# Fitting an antibody to a DUF2237 protein

How does an antibody grip a surface where oily leucines sit among charged side chains and exposed backbone? Covering the leucines tends to strip water from their polar neighbours, which then need new partners. That is the problem posed by this largely helical site on a bacterial DUF2237 domain-containing protein.

Target: MNKESQKNNEHLNVLGQKLEVCSCKPLTGWFRDGYCKYDSNDGGNHSICCIMDDNFLKYSKSQGNDLITPMPMYSFPGLKDGDHWCICLDRWRQALLDGLAPMVILEATNIKVLESVSLEKLKEYQFNKK

Starting antibody Fv: VH: QVQLQQSGPRLVRPSQTLSLTCAISGDSINTEGAWWSWIRQSPSRGLEWLGRTFYYPAWINEYAVSVKSRITVNPDTSRNQFTLQLNSVTPEDTALYYCARRLVTSSENYGDYWGQGTLVTVSS VL: QSALTQPASVSGSPGQSITISCTGTSSDVGGYNYVTWYQQHPDKAPKVLLYYVNKRPSGVSSRFSGSKSGNTASLTISGLQAEDQADYHCSSFESNDQRVFGGGTKLTVL

Predicted structure:
């Protein structure tokens, strides 16, 4: 097994499985590679894959986290209702406390999130396509 | 404009169920970004959060660990109210019970409204 | 016993500034930017003075300010007035779905 395969296998989701892609369009992740990978240099800890909704986007902007406006210098396209994105964990937790947390894609959410949020709590917000 | 009106008994016997109601006017119980809480206060324990209910993305209930086995908070959208049921009460449940609403929105309207309080005594 | 530690009482003279502390742990005050301060006059329900550590609701005087350092949050009241005599409570989340209060502080205006 080569080093790239081992690196990909070193990234686990909150279910203990291989971390899946969060979004390639828009292209998300701290490394802008579509994955919610953890990196110690990522001060925002963009490890939780969420499905954007208008209520969360407006709320987060009102709290000083503007996810709507494009910021090309940071490779940030601006988000819309329905987009998948690796958001700042503390911003998701802020929304959770206020009762406005967006849905989570568990398979694309980094296992590092379990240091701050239990799996049971994440499952309450799990996205289910129906 | 928003008002929380409490009702319920002031005397409850040990081992019985304490039931309180909080009726809401000037707002809807399923308002985005609102949550509805029960908090109690006693001289010996101070303020104590008991639990909350809110609607997003569905009805979610959260209960304090200390009472989780005995408590139920029920929203009622048709009557625009929410209730507290606390089973198997003891004298240690004697307290001034408050219902409260908190709202955090995209606007400056951070709202924190409390009911008038209901002093409940648990005694034989 | 309360999960968050506040002094039982503080006092000050009109015009002075006073500070009330609220000390928790890295799992509550230190772990969340969700400290709320309440003022409670006798026989009244509590009312929010500050939320999110240092944000004032509309109608709350700028004499009330808040800060946090590590596991300790602070409420500062500048320009102390007679009507500030009340009980003051802090609260925080101690997990993603558990909330706790401090034991309360009685402020006396001399």
């Amino acid at each position: 097994m080569n080093k790239e395969s081992q690196k990909n296998n070193e990234h686990l989701n909150v279910l203990g499985q291989k971390l899946e892609v969060c979004s390639c369009k828009p292209l998300t992740g701290w490394f802008r590679d579509g994955y919610c990978k953890y990196d110690s240099n990522d001060g925002g800890n963009h490890s939780i894959c969420c499905i954007m909704d208008d209520n969360f986007l407006k709320y987060s902007k009102s709290q000083g986290n503007d996810l709507i406006t494009p910021m090309p210098m940071y490779s940030f396209p601006g988000l819309k209702d329905g987009d998948h994105w690796c958001i700042c964990l503390d911003r998701w937790r802020q929304a959770l406390l206020d009762g406005l947390a967006p849905m989570v894609i568990l398979e694309a959410t980094n296992i590092k999130v379990l240091e701050s949020v239990s799996l049971e709590k994440l499952k309450e917000y799990q996205f289910n396509k129906k | 404009q928003v008002q929380l009106q409490q009702s319920g008994p002031r005397l409850v016997r040990p081992s019985q169920t304490l039931s309180l109601t909080c009726a809401i006017s000037g707002d809807s119980i399923n308002t985005e970004g609102a949550w509805w809480s029960w908090i109690r206060q006693s001289p010996s324990r101070g303020l104590e959060w008991l639990g909350r209910t809110f609607y997003y993305p569905a009805w979610i209930n959260e209960y304090a660990v200390s009472v989780k086995s005995r408590i139920t908070v029920n929203p009622d959208t048709s009557r625009n109210q929410f209730t507290l049921q606390l089973n198997s009460v003891t004298p240690e449940d004697t307290a001034l019970y408050y219902c409260a609403r908190r709202l955090v929105t995209s606007s400056e309207n951070y709202g924190d409204y409390w009911g008038q309080g209901t002093l409940v005594t648990v005694s034989s | 016993q309360s999960a968050l530690t506040q002094p039982a009482s503080v006092s000050g003279s009109p015009g002075q500034s006073i500070t009330i502390s609220c000390t928790g742990t890295s799992s509550d005050v230190g772990g969340y930017n969700y400290v709320t301060w309440y003022q409670q006059h006798p026989d009244k329900a509590p009312k929010v003075l500050l939320y999110y550590v240092n944000k004032r609701p509309s109608g709350v005087s700028s004499r009330f300010s808040g800060s946090k350092s590590g596991n300790t949050a602070s409420l500062t009241i500048s320009g102390l007035q007679a009507e500030d005599q009340a009980d003051y409570h802090c609260s925080s989340f101690e997990s993603n779905d558990q909330r706790v209060f401090g034991g309360g502080t009685k402020l006396t205006v001399l």

All structures and outcomes here are computed predictions, untested by experiment. Binder residues are marked VH or VL and numbered sequentially along each chain; unmarked residues belong to the target. Each trial alters the template, meaning the best design so far.

## Trial 1

VL Tyr32 rests against the target's Leu97. Does glutamate in its place reduce predicted binding?

No, binding holds, and the template stays. Glutamate still touches Leu97 and forms a salt bridge with Arg93, but it also lies near Asp90. Attraction and repulsion may cancel.

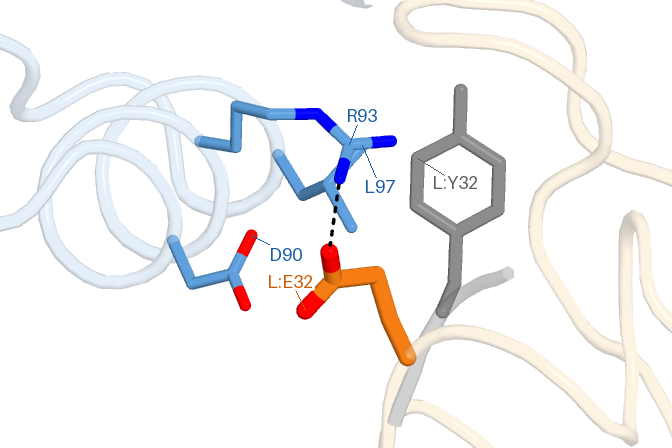
Glutamate (orange) in place of VL Tyr32 (gray), with target Asp90, Arg93 and Leu97 in blue. Each close-up shows one of several predicted models, with close polar atoms joined by dashes; the text follows the consensus of the predictions, so the two can differ.

## Trial 2

VH Arg52 hydrogen-bonds to the Leu97 backbone, and VL Asp97 forms a salt bridge with Lys121. True or false: glutamine in place of VH Arg52, with leucine in place of VL Asp97, would boost affinity.

False; predicted affinity falls sharply. No reliable bound arrangement emerges. Losing two polar anchors is a plausible cause, though their shares cannot be separated.

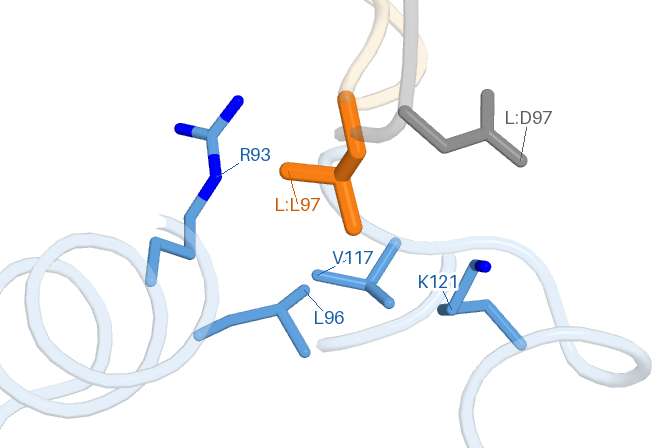
Leucine in place of VL Asp97, with Arg93, Leu96, Val117 and Lys121.

## Trial 3

VL Tyr52 touches Gln63 and hydrogen-bonds to Asp98, while VL Phe93 meets Leu97. Would threonine in place of VL Tyr52, plus tryptophan in place of VL Phe93, leave binding any different?

Yes, it is predicted to be weaker. Tryptophan still meets Leu97, but threonine makes no lasting contact. It is probably too short to reach Asp98, although the bulkier tryptophan could also contribute.

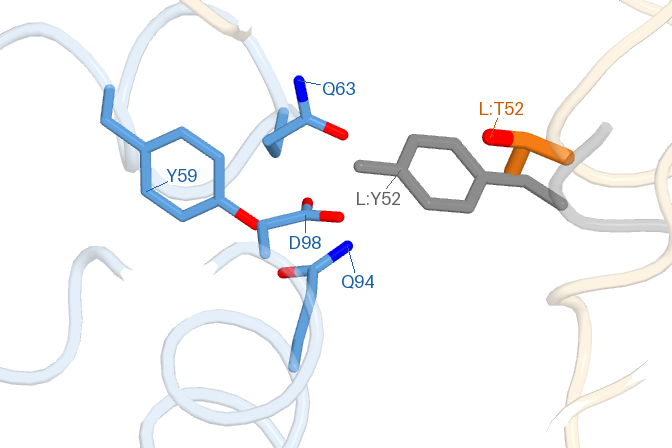
Threonine in place of VL Tyr52, with Tyr59, Gln63, Gln94 and Asp98.

## Trial 4

VH Phe54 lies against Gly99. A quick check on isoleucine in its place: gain, loss, or wash?

A large predicted loss. The antibody can no longer be placed with confidence. A flat ring may suit the backbone exposed at glycine, but there are no new contacts from which to judge.

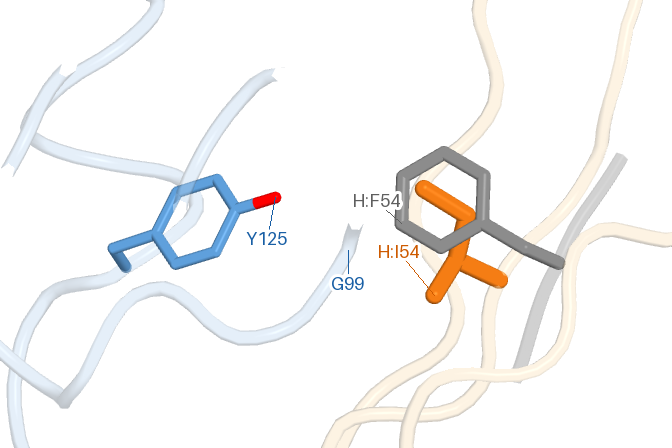
Isoleucine in place of VH Phe54, with Gly99 and Tyr125.

## Trial 5

VH Tyr56 hydrogen-bonds to Asp53 and touches Asn55, Leu100 and Ala101; VL Asp97 pairs with Lys121. With proline in place of both VH Tyr56 and VL Asp97, does the antibody bind more tightly or more loosely than the template?

Far more loosely, by prediction, and its position becomes uncertain. Proline removes both polar side chains and constrains the backbone, so either loop could lose its partners or its shape.

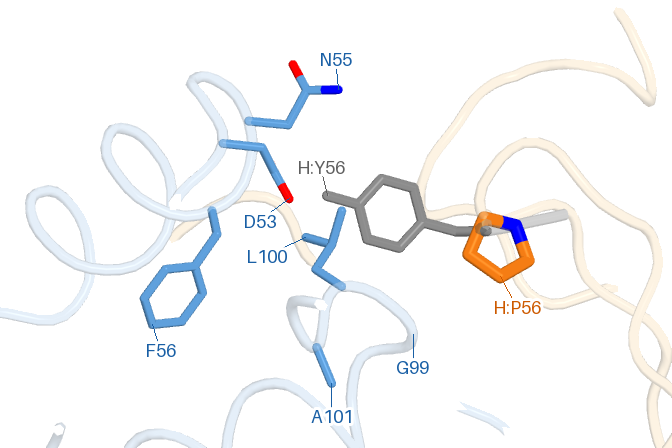
Proline in place of VH Tyr56, overlaid on the earlier pose, with Asp53, Asn55, Leu100 and Ala101.

## Trial 6

VH Tyr56, in CDR-H2, still has its hydrogen bond to Asp53. Where does a variant with arginine in its place land relative to the template?

Above it in predicted binding, so it becomes the template. Arginine forms a salt bridge with Asp53, rests on Leu100 and hydrogen-bonds to the backbone of Leu100 and Ala101. Its positive, donor-rich tip seems suited to an acid flanked by backbone carbonyls. VH Arg52 also gains a bond to the Leu96 backbone.

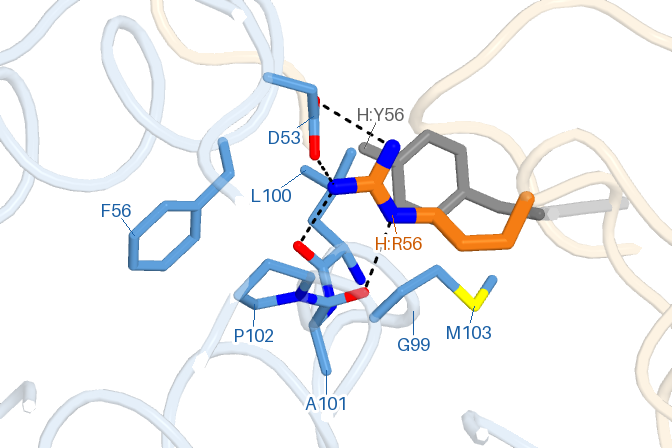
Arginine in place of VH Tyr56, with Asp53, Leu100 and Ala101.

## Trial 7

VH Tyr110, in CDR-H3, has no consistent target contact. Does serine in its place reduce binding?

No, predicted binding holds, and the template is unchanged. Serine finds no partner either, which probably explains why the ring is dispensable.

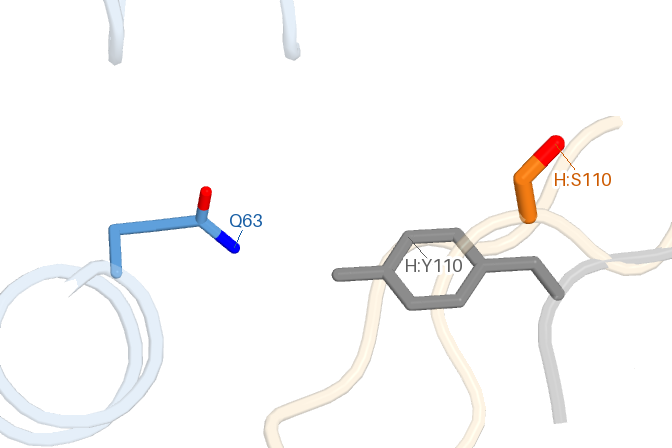
Serine in place of VH Tyr110, with Gln63.

## Trial 8

VL Asp97 pairs with Lys121. True or false: tyrosine in its place would raise affinity.

False; computed affinity goes down. Tyrosine hydrogen-bonds to Arg93 and touches Leu96 and Leu97, but the salt bridge is gone, and VL Asn96 loses its hold on Arg93, Leu96 and Ser116. The ring appears to gain contacts at its neighbour's expense.

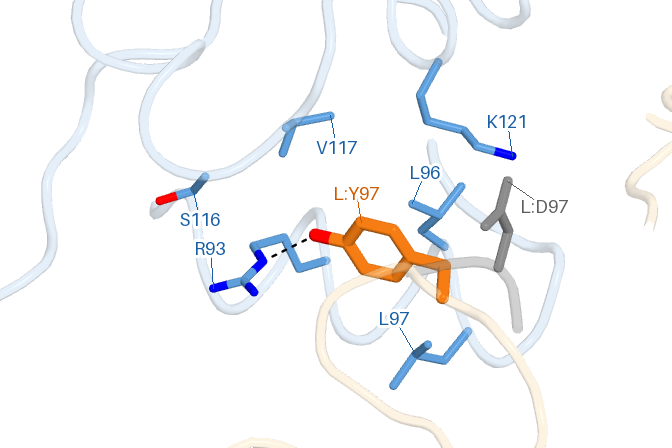
Tyrosine in place of VL Asp97, with Arg93, Leu96, Leu97, Ser116 and Lys121.

## Trial 9

VL Phe93 meets Leu97, while VL Asn96 touches Leu96 and hydrogen-bonds to Arg93 and the Ser116 backbone. Would leucine in place of VL Phe93, with tyrosine in place of VL Asn96, change binding?

Yes, it is predicted to be much weaker. No dependable complex emerges. CDR-L3 may lose its fit, but this pair alone cannot show which swap is responsible.

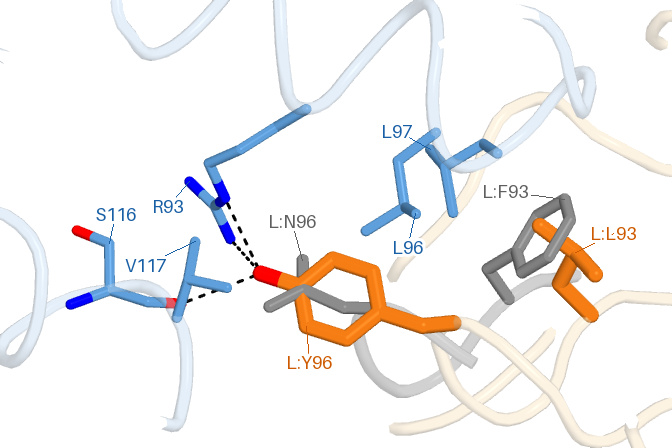
Leucine in place of VL Phe93 and tyrosine in place of VL Asn96, with Arg93, Leu96, Leu97 and Ser116.

## Trial 10

Now take just leucine in place of VL Phe93, the ring against Leu97. Gain, loss, or wash?

A large predicted loss, so this swap could account for trial 9 by itself. Leucine still touches Leu97, but VH Arg52 loses its backbone bonds to Leu96 and Leu97, and VH Glu32 its bond to Asn55. Leucine's branched shape may shift how the antibody sits.

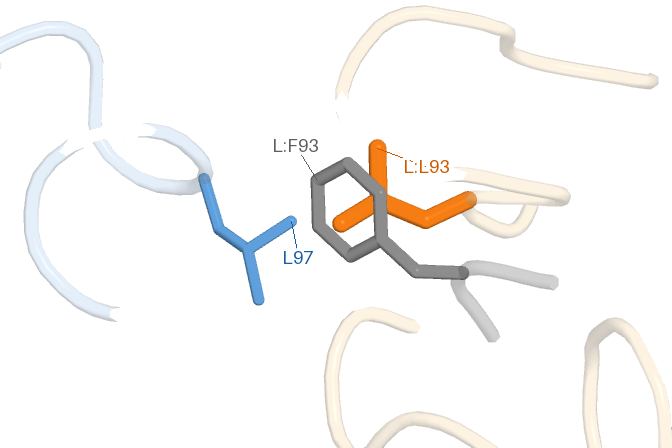
Leucine in place of VL Phe93, with Leu97.

## Trial 11

VH Asn61 grazes Glu124, and VH Ser106 brushes Lys58, Tyr59 and Ser62. With tryptophan in place of VH Asn61 and aspartate in place of VH Ser106, is binding tighter or looser?

Neither; modelled binding is about the same, and the template stays. Neither new residue keeps contact with the target, suggesting that the earlier glancing contacts contribute little.

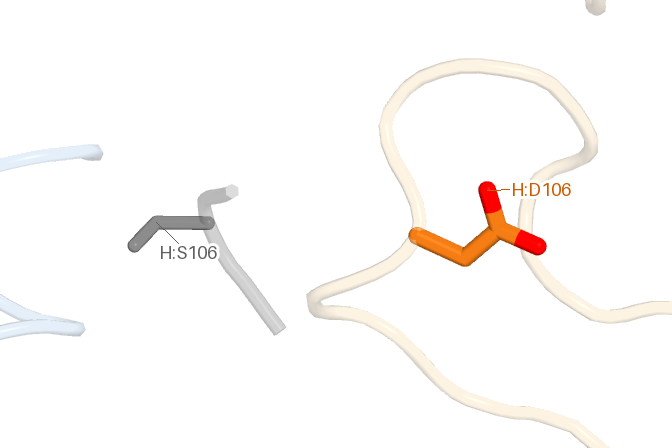
Aspartate in place of VH Ser106, with the old binder overlaid on the new pose and no target residue near enough to draw.

## Trial 12

VH Ser106 only skims the helix bearing Lys58, Tyr59 and Ser62. Where does tyrosine in its place land against the template?

On par in predicted binding, so it is not kept. Tyrosine hydrogen-bonds to Asn55, leans on Lys58 and bonds through its backbone to Ser62, while VH Trp35 loses contact with Asp98. The new bonds may merely replace ones made with water.

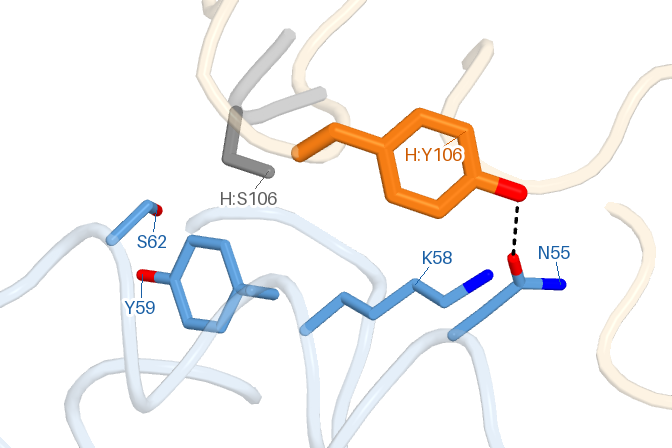
Tyrosine in place of VH Ser106, with Asn55, Lys58, Tyr59 and Ser62.

## Trial 13

VL Tyr52 rests against Asp98 and hydrogen-bonds to it. Does phenylalanine in place of VL Tyr52 reduce binding?

Yes, predicted binding drops. The ring still touches Asp98, but the hydrogen bond disappears, as does one from VL Tyr34 to the Gln94 backbone. Only a hydroxyl is removed, which suggests that Asp98 needs a donor here, consistent with trial 3.

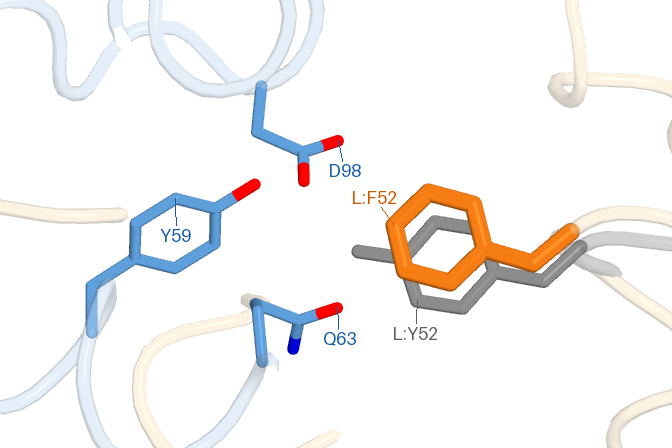
Phenylalanine in place of VL Tyr52, with Tyr59, Gln63 and Asp98.

## Trial 14

VH Glu32 hydrogen-bonds to Asn55 but lies near the like-charged Asp53; VH Pro57 scarcely reaches Met103. True or false: aspartate in place of VH Glu32, with phenylalanine in place of VH Pro57, would boost affinity.

True, predicted affinity goes up, and both swaps enter the template. Aspartate keeps the Asn55 bond without approaching Asp53 in this complex, while phenylalanine covers Asp53, Pro102 and Met103. Reduced repulsion, added packing or both could be responsible.

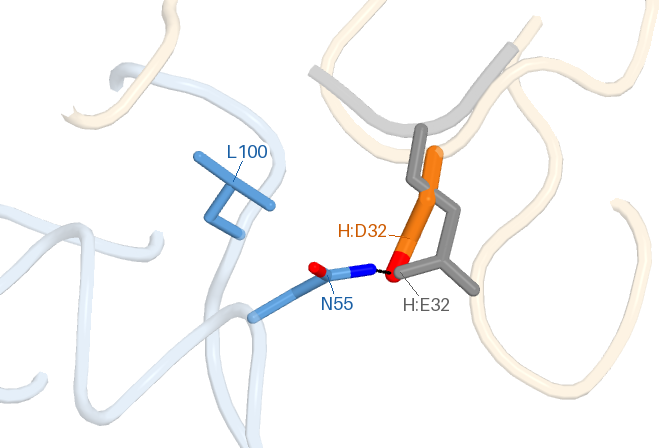
Aspartate in place of VH Glu32, with Asn55 and Leu100.

## Trial 15

VH Phe54 covers Gly99, and VH Val104 touches Tyr59 and Asp98. Would threonine in place of VH Phe54, plus isoleucine in place of VH Val104, leave binding any different?

No, essentially no different by prediction, and the template stays. Threonine just grazes Gly99, isoleucine touches only Asp98, and VH Arg52 loses its backbone bonds. VH Trp35 trades Asp98 for Gly99, perhaps compensating. The contacts do not explain why this pair is tolerated when trial 4's swap is so costly.

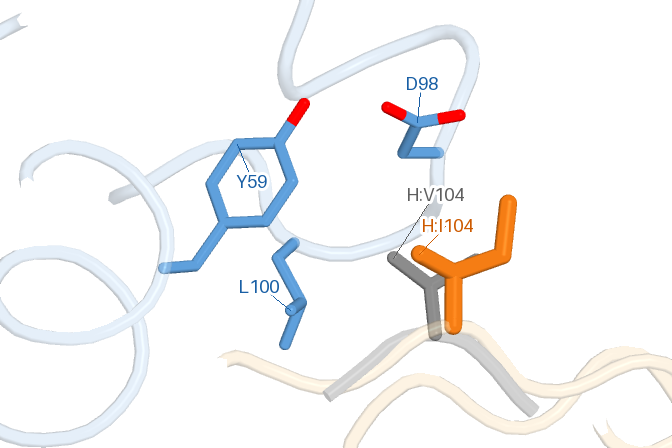
Isoleucine in place of VH Val104, with Tyr59, Asp98 and Leu100.

## Trial 16

VH Ser106 now touches Lys58, and VL Phe93 still meets Leu97. Consider tyrosine in place of VH Ser106 with leucine in place of VL Phe93: gain, loss, or wash?

A large computed loss. Tyrosine engages Asn55, Lys58 and Tyr59, and leucine retains Leu97, but VH Arg52 loses both backbone bonds and VL Asn96 its bond to Arg93. Trials 10 and 12 point to leucine as the likely cause.

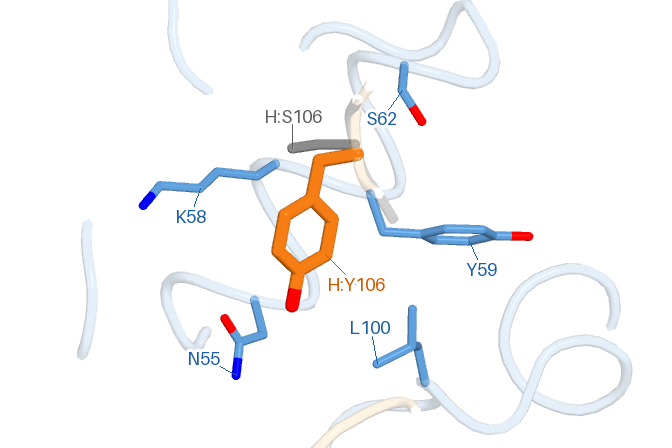
Tyrosine in place of VH Ser106, with Asn55, Lys58, Tyr59 and Ser62.

## Trial 17

VH Ala58 has no lasting target contact, while VL Phe93 sits against Leu97. With lysine in place of VH Ala58 and methionine in place of VL Phe93, does the antibody bind more tightly or more loosely?

More tightly, by prediction, and both swaps are kept. Lysine lies against Glu124 and hydrogen-bonds to its backbone. Methionine maintains contact with Leu97, whose backbone gains bonds from VL Tyr34 and VL Arg99, although VL Tyr34 lets go of Gln94. Flexible, unbranched methionine may fit where leucine does not, but neither swap is tested alone.

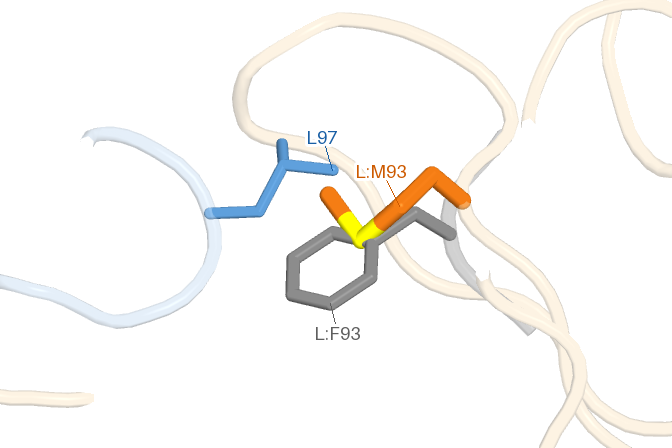
Methionine in place of VL Phe93, with Leu97.

## What this target wants

The design from trial 17 is the best of the series, with predicted binding far above the start.

Its sequence: VH: QVQLQQSGPRLVRPSQTLSLTCAISGDSINTDGAWWSWIRQSPSRGLEWLGRTFYRFKWINEYAVSVKSRITVNPDTSRNQFTLQLNSVTPEDTALYYCARRLVTSSENYGDYWGQGTLVTVSS VL: QSALTQPASVSGSPGQSITISCTGTSSDVGGYNYVTWYQQHPDKAPKVLLYYVNKRPSGVSSRFSGSKSGNTASLTISGLQAEDQADYHCSSMESNDQRVFGGGTKLTVL

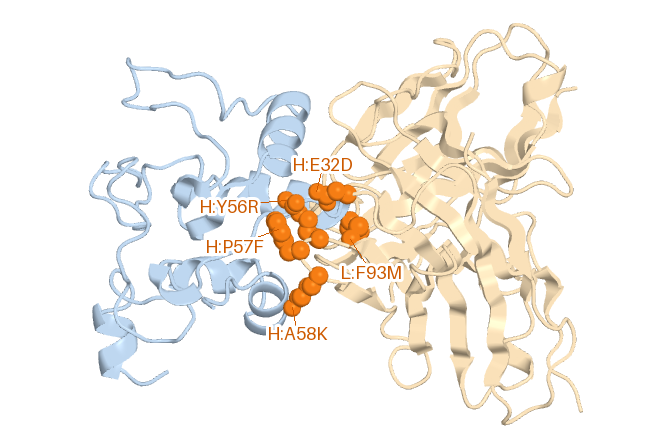
The final complex, with the target pale blue, the binder pale orange and side chains that differ from the start as orange spheres.

The predictions favor surrounding Leu97 with nonpolar surface while supplying donors to its backbone. VL Tyr32, VL Tyr34 and VL Met93 provide the packing, and VH Arg52, VL Tyr34 and VL Arg99 the hydrogen bonds. Shape seems to matter at VL position 93: phenylalanine serves, as does methionine alongside VH Lys58, whereas every leucine variant fares far worse.

Around that centre, they favor matched polar partners: arginine at VH 56 for Asp53 and the nearby loop backbone, tyrosine's hydroxyl at VL 52 for Asp98, and aspartate at VL 97 for Lys121, with VL Asn96 undisturbed. A short acid at VH 32 and an aromatic ring at VH 57 are favored as a pair.

They argue against trading those polar partners for hydrophobic side chains or proline, and against isoleucine in place of VH Phe54. The swaps tried at VH 61, 106 and 110 bring no predicted gain, even where they add contacts.